Refining a helical minibinder against a fungal gamma-glutamylcyclotransferase

The starting design is a 64-residue minibinder whose two helices lie across a patch of strands and loops on a gamma-glutamylcyclotransferase from Sordariomycetes. Every structure described here is a computed model, and every binding outcome is a prediction drawn from such models, not a measurement.

Target sequence: MLYFAFGSNLSLQQMSKRCPQSRFIGRAILPDYRWQINQRGYANVVQCCGSSVHGLVYLLEAADEVSLDRSEGVGIGAYSKDYCDVLLYPAAVELQKQPDQVRSAIDGDQQGAHPPEQRPHLQENTLVYLSTHYIKPGAPHEEYIHRINTGIRDAVSLGVPPAFFENAVRPLVPSELEG

Starting design: MIFREGGFSRRDERRLERRIERRLERLEELLENPNGSPEDAREISELFREIRRLQKELKRQKKQ

Here is the predicted structure of the unmutated complex.
């Protein structure tokens, strides 16, 4: 199952804990959605013509999807599962690994250079956890701020344009001091 | 069952691929510009719809 992450699951460390059998595939763009912090204090995407949300695509195994459904609170209605088309930029094959292996690969690259992405394509029926019920804006939980900032750093290292985060996320989620 | 009158050539495939590529290039230009206008937002949405249509056409022709 291909899965599009736009929140704290941009963190490779968090993703390795939640979905240890998953594999990073590449960065992607979810068209006609905008990014928000909802009234529950977590990231959400809301349908919005002409807006776009950038994130990462992972390939989930069945056990990973079960674990992810639990962490996203599907059973209590925190998020629902939807299936969207995303513009996928597949990473070079040597980066399409389990999240902890991807983390190790980008930590070992002293020049910060990334292997070239593959030709992008529109990938149909990509799993997205979103809420159509909790769509009112809110402030992020303090614990979430740390997790999302880790995710932003990993996503930028994996090719997500920094401008997306500066324009869509930073007005809602403060940066933190580099530790 | 597939009926192929006139056929879907490698040249036809390359033409569809180039149409997709041109729209991807335009889309990337618009997405890099932070001063997006309402007209730009509508163009972005239209480009995604056109890319989706062309990709589906390419898949349909290749399955013949």

On the binder's first helix, Leu24 rests against target Leu87, while Glu28 leans on target Tyr89 and hydrogen bonds to it. On the second helix, Ala41 meets target Gly50, and Ser45 hydrogen bonds to the target's Asp32 and Gly50 backbone. Binder Phe48 covers target Pro31 and Leu87. Farther along, binder Arg52 and Lys56 form salt bridges with target Asp85 and Glu124, respectively, and binder Gln55 lies against target His121 and Leu122. Each trial makes one or more swaps in the best design so far, and only improvements are carried forward.

Trial 1 makes the swap E28Y, replacing the glutamate that hydrogen bonds to target Tyr89. It is predicted to destabilize the complex greatly, and Glu28 stays. The variant cannot be placed reliably on the target, so its contacts are unknown. A bulky ring may be unable to reproduce the glutamate's bonding geometry.

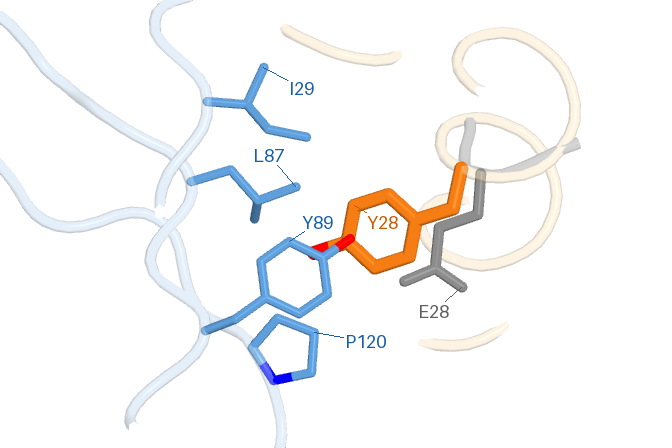
E28Y overlaid on the earlier design's pose, with the old side chain gray, the new one orange, and target Ile29, Leu87, Tyr89 and Pro120 blue. Here and below, any dashes link polar atoms that lie close in one sampled model; the text goes by what most predictions agree on, which may be fewer bonds.

Trial 2 combines A41D, I44Q and R52Y. Binder Ala41 touches target Gly50, Ile44 grazes target Gly50 and Ser52, and Arg52 pairs with target Asp85 while resting on Leu122. The result is a large predicted loss, and the set is dropped. No dependable binding arrangement emerges. Losing the salt bridge is a plausible cause, but any of the three swaps could contribute.

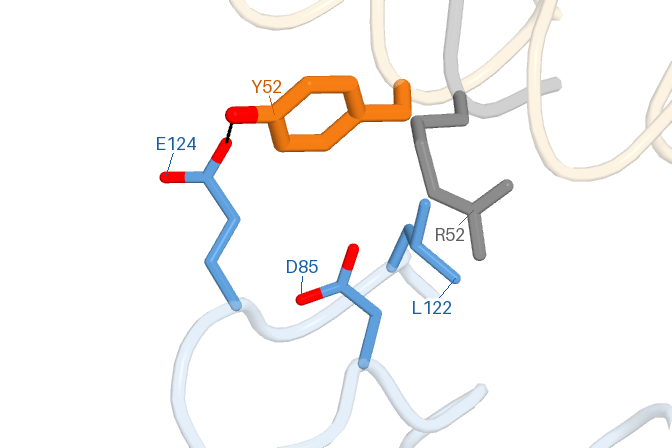
R52Y beside target Asp85, Leu122 and Glu124.

Trial 3 joins R52Y to S45T and K59H. Besides the arginine facing target Asp85, this changes the serine bonded to target Asp32 and Gly50 and a lysine that just reaches target Glu124. Strong destabilization is predicted, so none is kept. Again the binder's placement is uncertain. Suspicion falls on the shared R52Y, though neither trial isolates it.

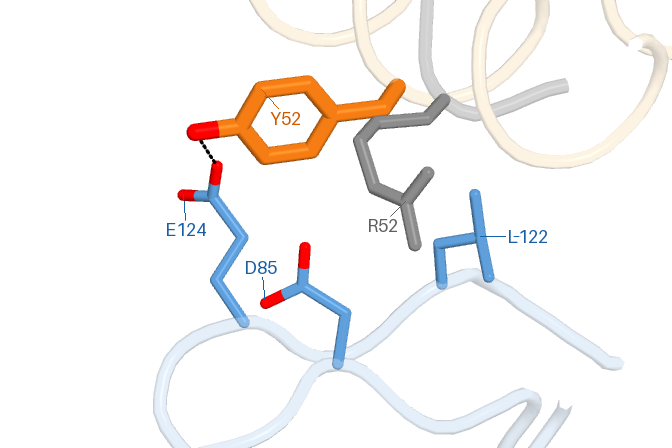
R52Y with target Asp85, Leu122 and Glu124 around it.

Trial 4 tries A41R at the small side chain facing target Gly50. It is predicted to stabilize the complex and becomes the best design so far. Arg41 lies against the same glycine, so the contacts alone do not explain the gain. A long, flexible side chain may follow the exposed target loop better than a methyl group can.

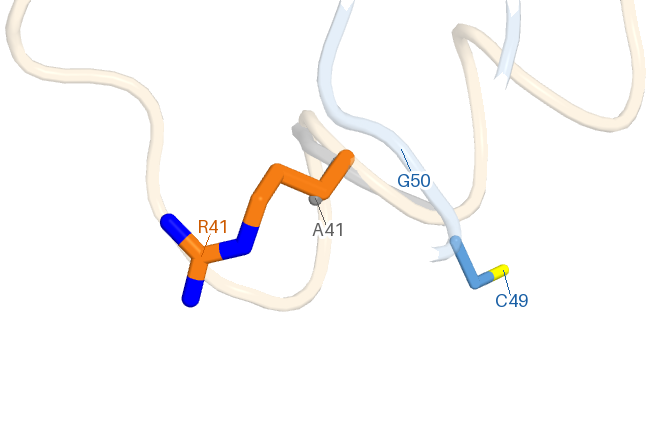
A41R next to target Cys49 and Gly50.

Trial 5 uses E21D to shorten a binder glutamate that forms a salt bridge with target Arg119. This brings a predicted gain and is carried forward alongside Arg41. Asp21 keeps the bridge. With one fewer rotatable bond, aspartate may give up less freedom when it pairs with the arginine.

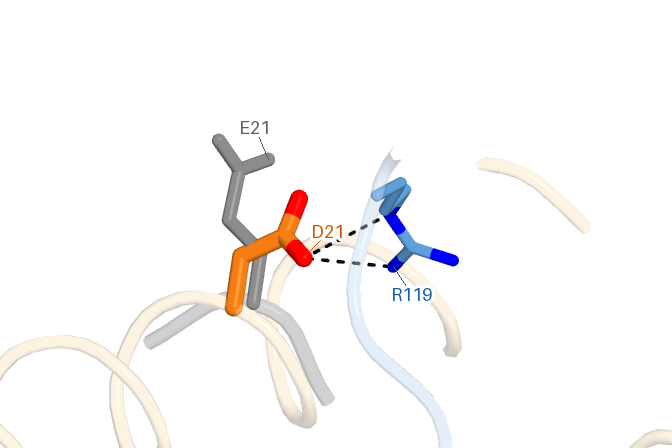
E21D facing target Arg119.

Trial 6 puts a branched hydrocarbon in place of the glutamate bonded to target Tyr89, through E28I. A predicted loss follows, and the swap is set aside. Ile28 touches target Pro120 instead. Binder Leu31 now meets target Ile29, and binder Phe48 and Ile51 reach target Leu122, while binder Leu24 leaves target Leu87. The new nonpolar contacts apparently do not repay the ones surrendered.

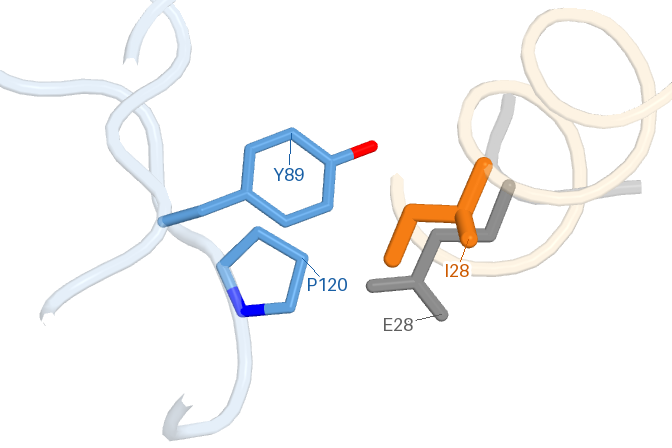
E28I near target Tyr89 and Pro120, with the earlier binder overlaid on the new pose.

Trial 7, F48W, enlarges the aromatic ring covering target Pro31 and Leu87. The complex is predicted to be far less stable, and Phe48 remains. Trp48 keeps both partners and adds target Val86 and Leu122. Touching more residues need not mean fitting better: the larger ring may keep the helix from seating comfortably.

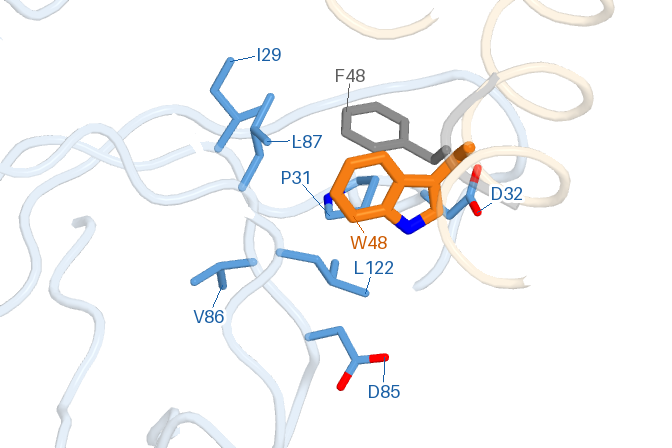
F48W among target Ile29, Pro31, Asp32, Asp85, Val86, Leu87 and Leu122.

Trial 8 is Q55N. The binder's glutamine lies along target His121 and Leu122 and hydrogen bonds to the latter's backbone. The swap is predicted to destabilize the complex and is not retained. Asn55 still touches Leu122 but loses the bond and the histidine contact, probably because it is one carbon shorter.

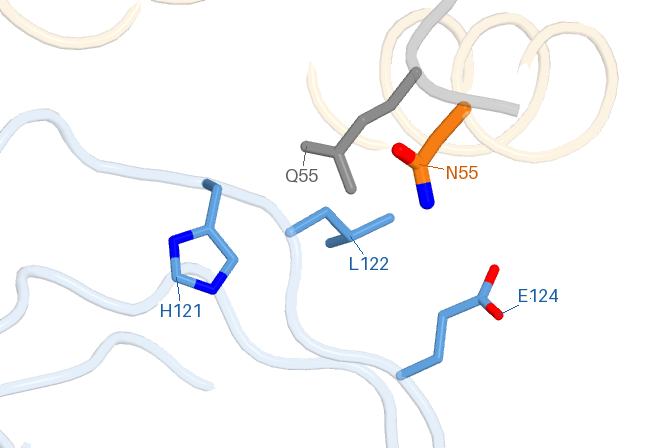
Q55N alongside target His121, Leu122 and Glu124.

Trial 9 groups E13I, F48W and K63A. Binder Glu13 and Lys63 have no lasting contact with the target, whereas Phe48 sits on target Pro31 and Leu87. The predicted loss is large, and all three are discarded. Ile13 and Ala63 find no partners, and Trp48 adds target Ile29. Although a few contacts form elsewhere, binder Glu28 no longer lies against target Tyr89 and binder Gln55 loses its backbone bond. This fits the idea that tryptophan disturbs the wider interface.

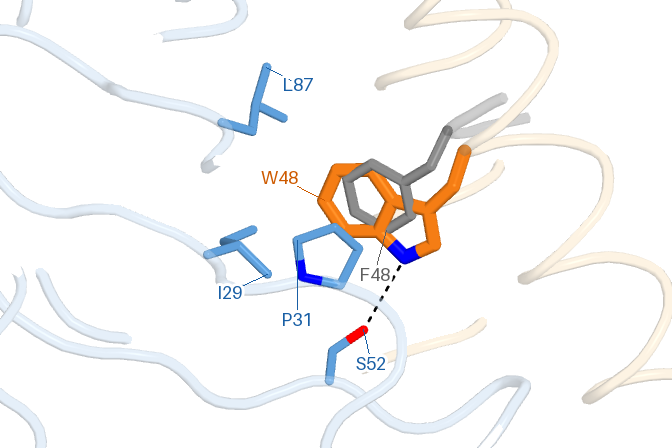
F48W with target Ile29, Pro31, Ser52 and Leu87.

Trial 10 brings together F48I, Q55N and K63A, changing the ring over target Pro31 and Leu87, the glutamine at target His121 and Leu122, and an unengaged lysine. They are predicted to destabilize the complex severely and are dropped. The model offers no trustworthy pose. Q55N was unfavorable alone, so isoleucine's share is unclear, although its branch next to the backbone generally suits helices less well.

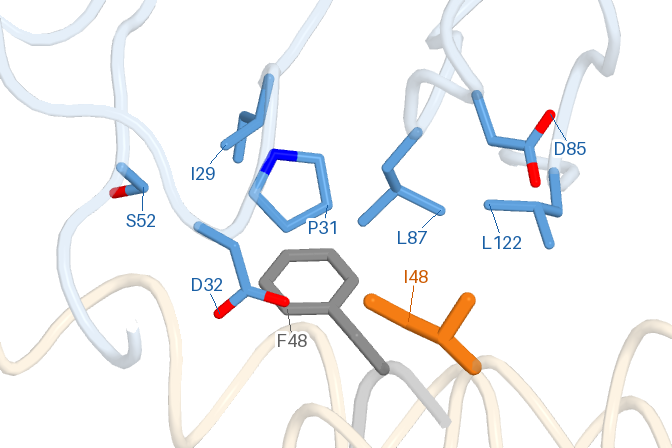
F48I amid target Ile29, Pro31, Asp32, Ser52, Asp85, Leu87 and Leu122.

Trial 11 introduces a charge with I44E, where the isoleucine only brushes target Gly50 and Ser52. Ile44 stays, because the swap gives a large predicted loss. Glu44 finds no steady partner. The first helix gains contacts with target Ile29, Leu87 and Pro120, but binder Leu24 leaves Leu87 and binder Glu28 loses its bond to target Tyr89. An unpaired carboxylate may be costly enough here to shift the binder.

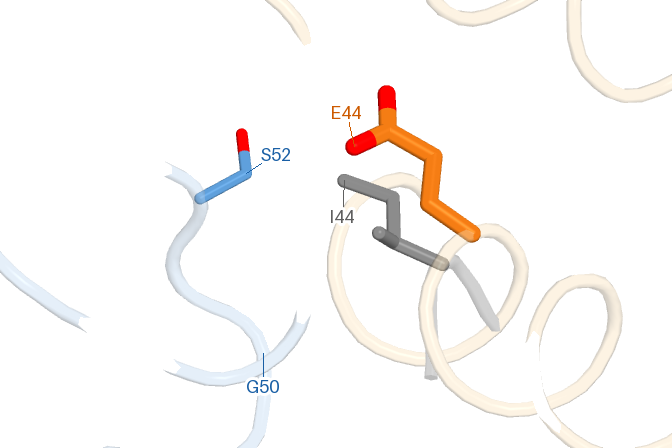
I44E opposite target Gly50 and Ser52.

Trial 12 pairs E28I with S45Q, replacing side chains that hydrogen bond to target Tyr89 and Asp32, respectively. The pair is predicted to destabilize the complex sharply and goes no further. The modeled placement is too uncertain to read contacts from. Since E28I alone cost less, glutamine probably adds a penalty, perhaps by being too long for the serine's space.

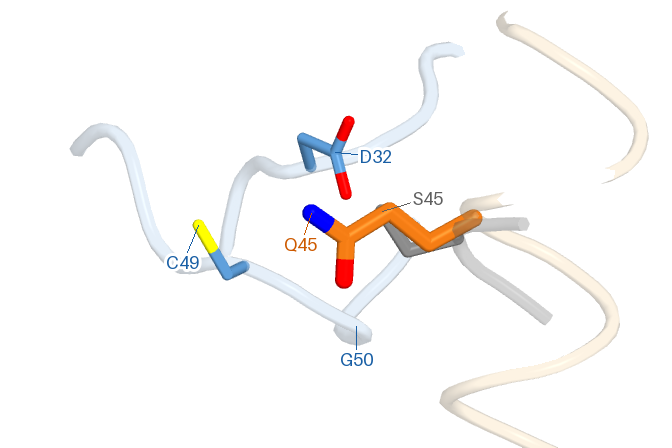
S45Q near target Asp32, Cys49 and Gly50.

Trial 13 makes L31T at a leucine in light contact with target Ile29 and Ser52. A large predicted loss leaves Leu31 in place. Thr31 only skims target His54, while binder Glu17 gains contact and a backbone hydrogen bond with target Arg119. These changes hardly explain so large an effect. Threonine may weaken the helix or its packing against the second helix.

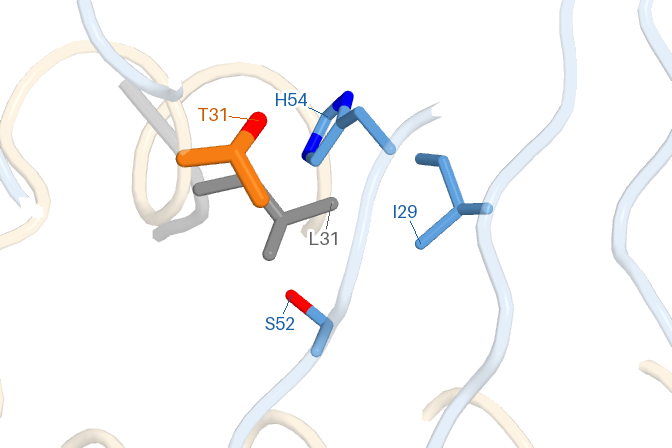
L31T beside target Ile29, Ser52 and His54.

Trial 14 combines E17L, P34F and K56R. Binder Glu17 scarcely reaches target Arg119, Pro34 in the connecting loop touches target Asn167, and Lys56 pairs with target Glu124. Together the swaps are predicted to stabilize the complex, and all join the best design so far. Leu17 settles against Arg119, Phe34 lightly touches target Gly50, and Arg56 preserves the salt bridge. Leucine may suit the hydrocarbon stretch of the target's arginine, but no single swap can be credited.

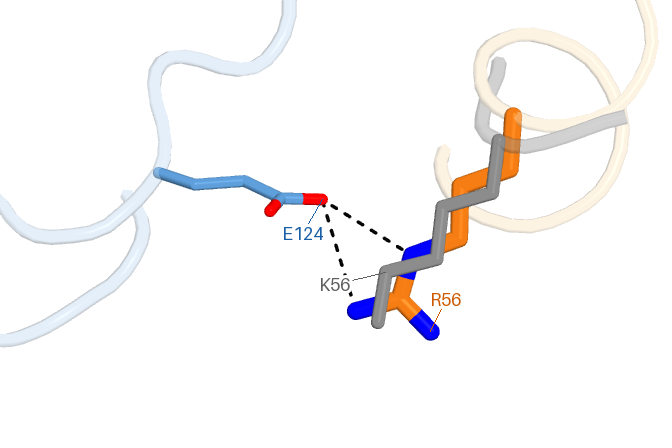
K56R facing target Glu124.

Trial 15, R52Q, neutralizes the arginine that bridges to target Asp85 and rests on Leu122. The predicted loss is large, so Arg52 is retained. Gln52 hydrogen bonds to Asp85 and still touches Leu122. Among other adjustments, binder Arg56 forms its own bridge to Asp85. That this does not compensate suggests that the positive charge is needed at position 52 itself, consistent with both trials containing R52Y.

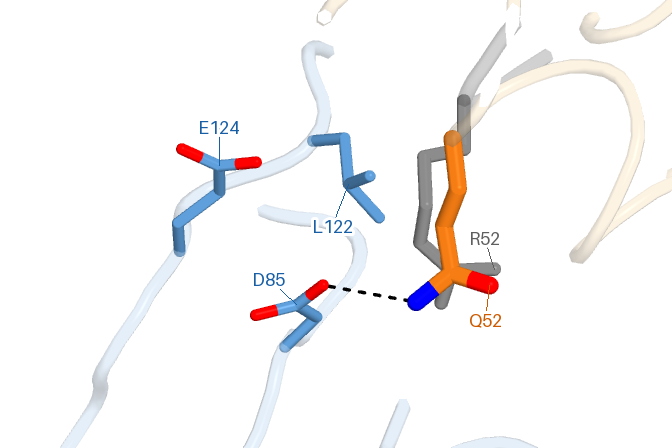
R52Q with target Asp85, Leu122 and Glu124.

Trial 16 applies F48W to the updated design, where the phenylalanine still covers target Pro31 and Leu87. Once more it is predicted to destabilize the complex greatly and is rejected. Trp48 adds target Ile29, and new salt bridges form toward the binder's end, but binder Leu24 parts from target Pro120 and binder Ser45 loses its bond to target Asp32. Excess bulk remains the likely problem.

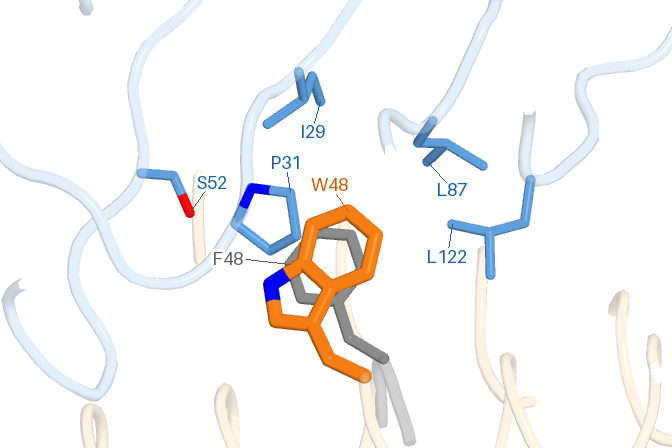
F48W among target Ile29, Pro31, Ser52, Leu87 and Leu122.

Trial 17 makes Q55M, removing the amide that touches target His121 and bonds to the Leu122 backbone. Predicted stability is essentially unchanged, and Gln55 stays. Met55 lacks the bond but touches both residues and also target Leu87. Binder Phe48 shifts from Leu87 toward target Ile29 and Ser52, and binder Ser45 releases target Asp32. Set beside asparagine, methionine suggests that reach matters here and that added packing can offset a missing hydrogen bond.

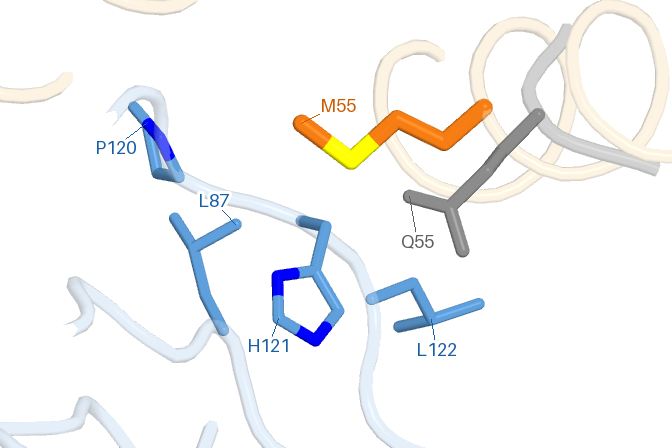
Q55M alongside target Leu87, Pro120, His121 and Leu122.

Trial 18 couples L24I with F48L. Binder Leu24 touches target Leu87 and Pro120, and Phe48 touches target Pro31 and Leu87. The pair yields a predicted gain and is kept. Ile24 holds the same partners, while Leu48 lies between target Pro31 and Leu122. Binder Leu31 and Phe34 settle onto target Ser52 and Gly50, binder Arg41 moves from Gly50 to target Cys49, and binder Ser45 loses its bond to target Asp32. A smaller residue at 48 may let the helices sit more snugly, though the two swaps are not tested apart.

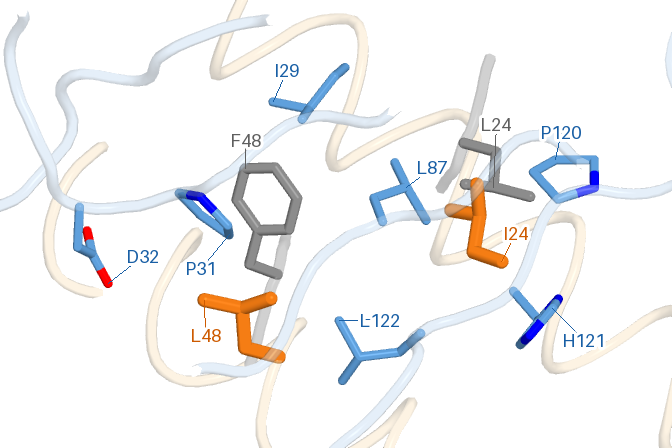
F48L and L24I with target Ile29, Pro31, Asp32, Leu87, Pro120, His121 and Leu122.

The best design overall comes from trial 18 and carries E17L, E21D, L24I, P34F, A41R, F48L and K56R. It shows a large predicted gain over the start, and its interface is modeled with confidence.

Final design: MIFREGGFSRRDERRLLRRIDRRIERLEELLENFNGSPEDRREISELLREIRRLQRELKRQKKQ

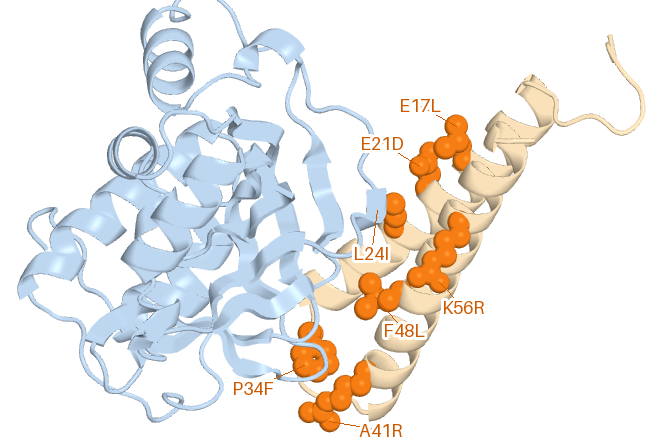
The whole final complex, with the target pale blue, the binder pale orange, and side chains that differ from the start as orange spheres.

For this target, the predictions favor a nonpolar center built from moderately sized side chains. Binder Ile24 covers target Leu87 and Pro120, Leu48 covers target Pro31 and Leu122, and Ile51 also meets Leu122. Around that center they favor complementary charges: a short acid at binder position 21 for target Arg119, arginine at 52 for target Asp85, and a basic residue at 56 for target Glu124. They also favor glutamate at 28 for target Tyr89, arginine at 41 to reach the backbone of target Cys49, and a side chain as long as glutamine or methionine at 55 for target His121 and Leu122. Binder Leu17 and Phe34 extend the nonpolar contact at the edges, though their support comes only from a combined trial.

The predictions argue against tryptophan at 48, tyrosine or isoleucine at 28, shortening 55, and removing the charge at 52. They also favor keeping 31 and 44 hydrophobic, since threonine at the first and glutamate at the second each bring a large predicted loss, even though the residues they replace hardly touch the target.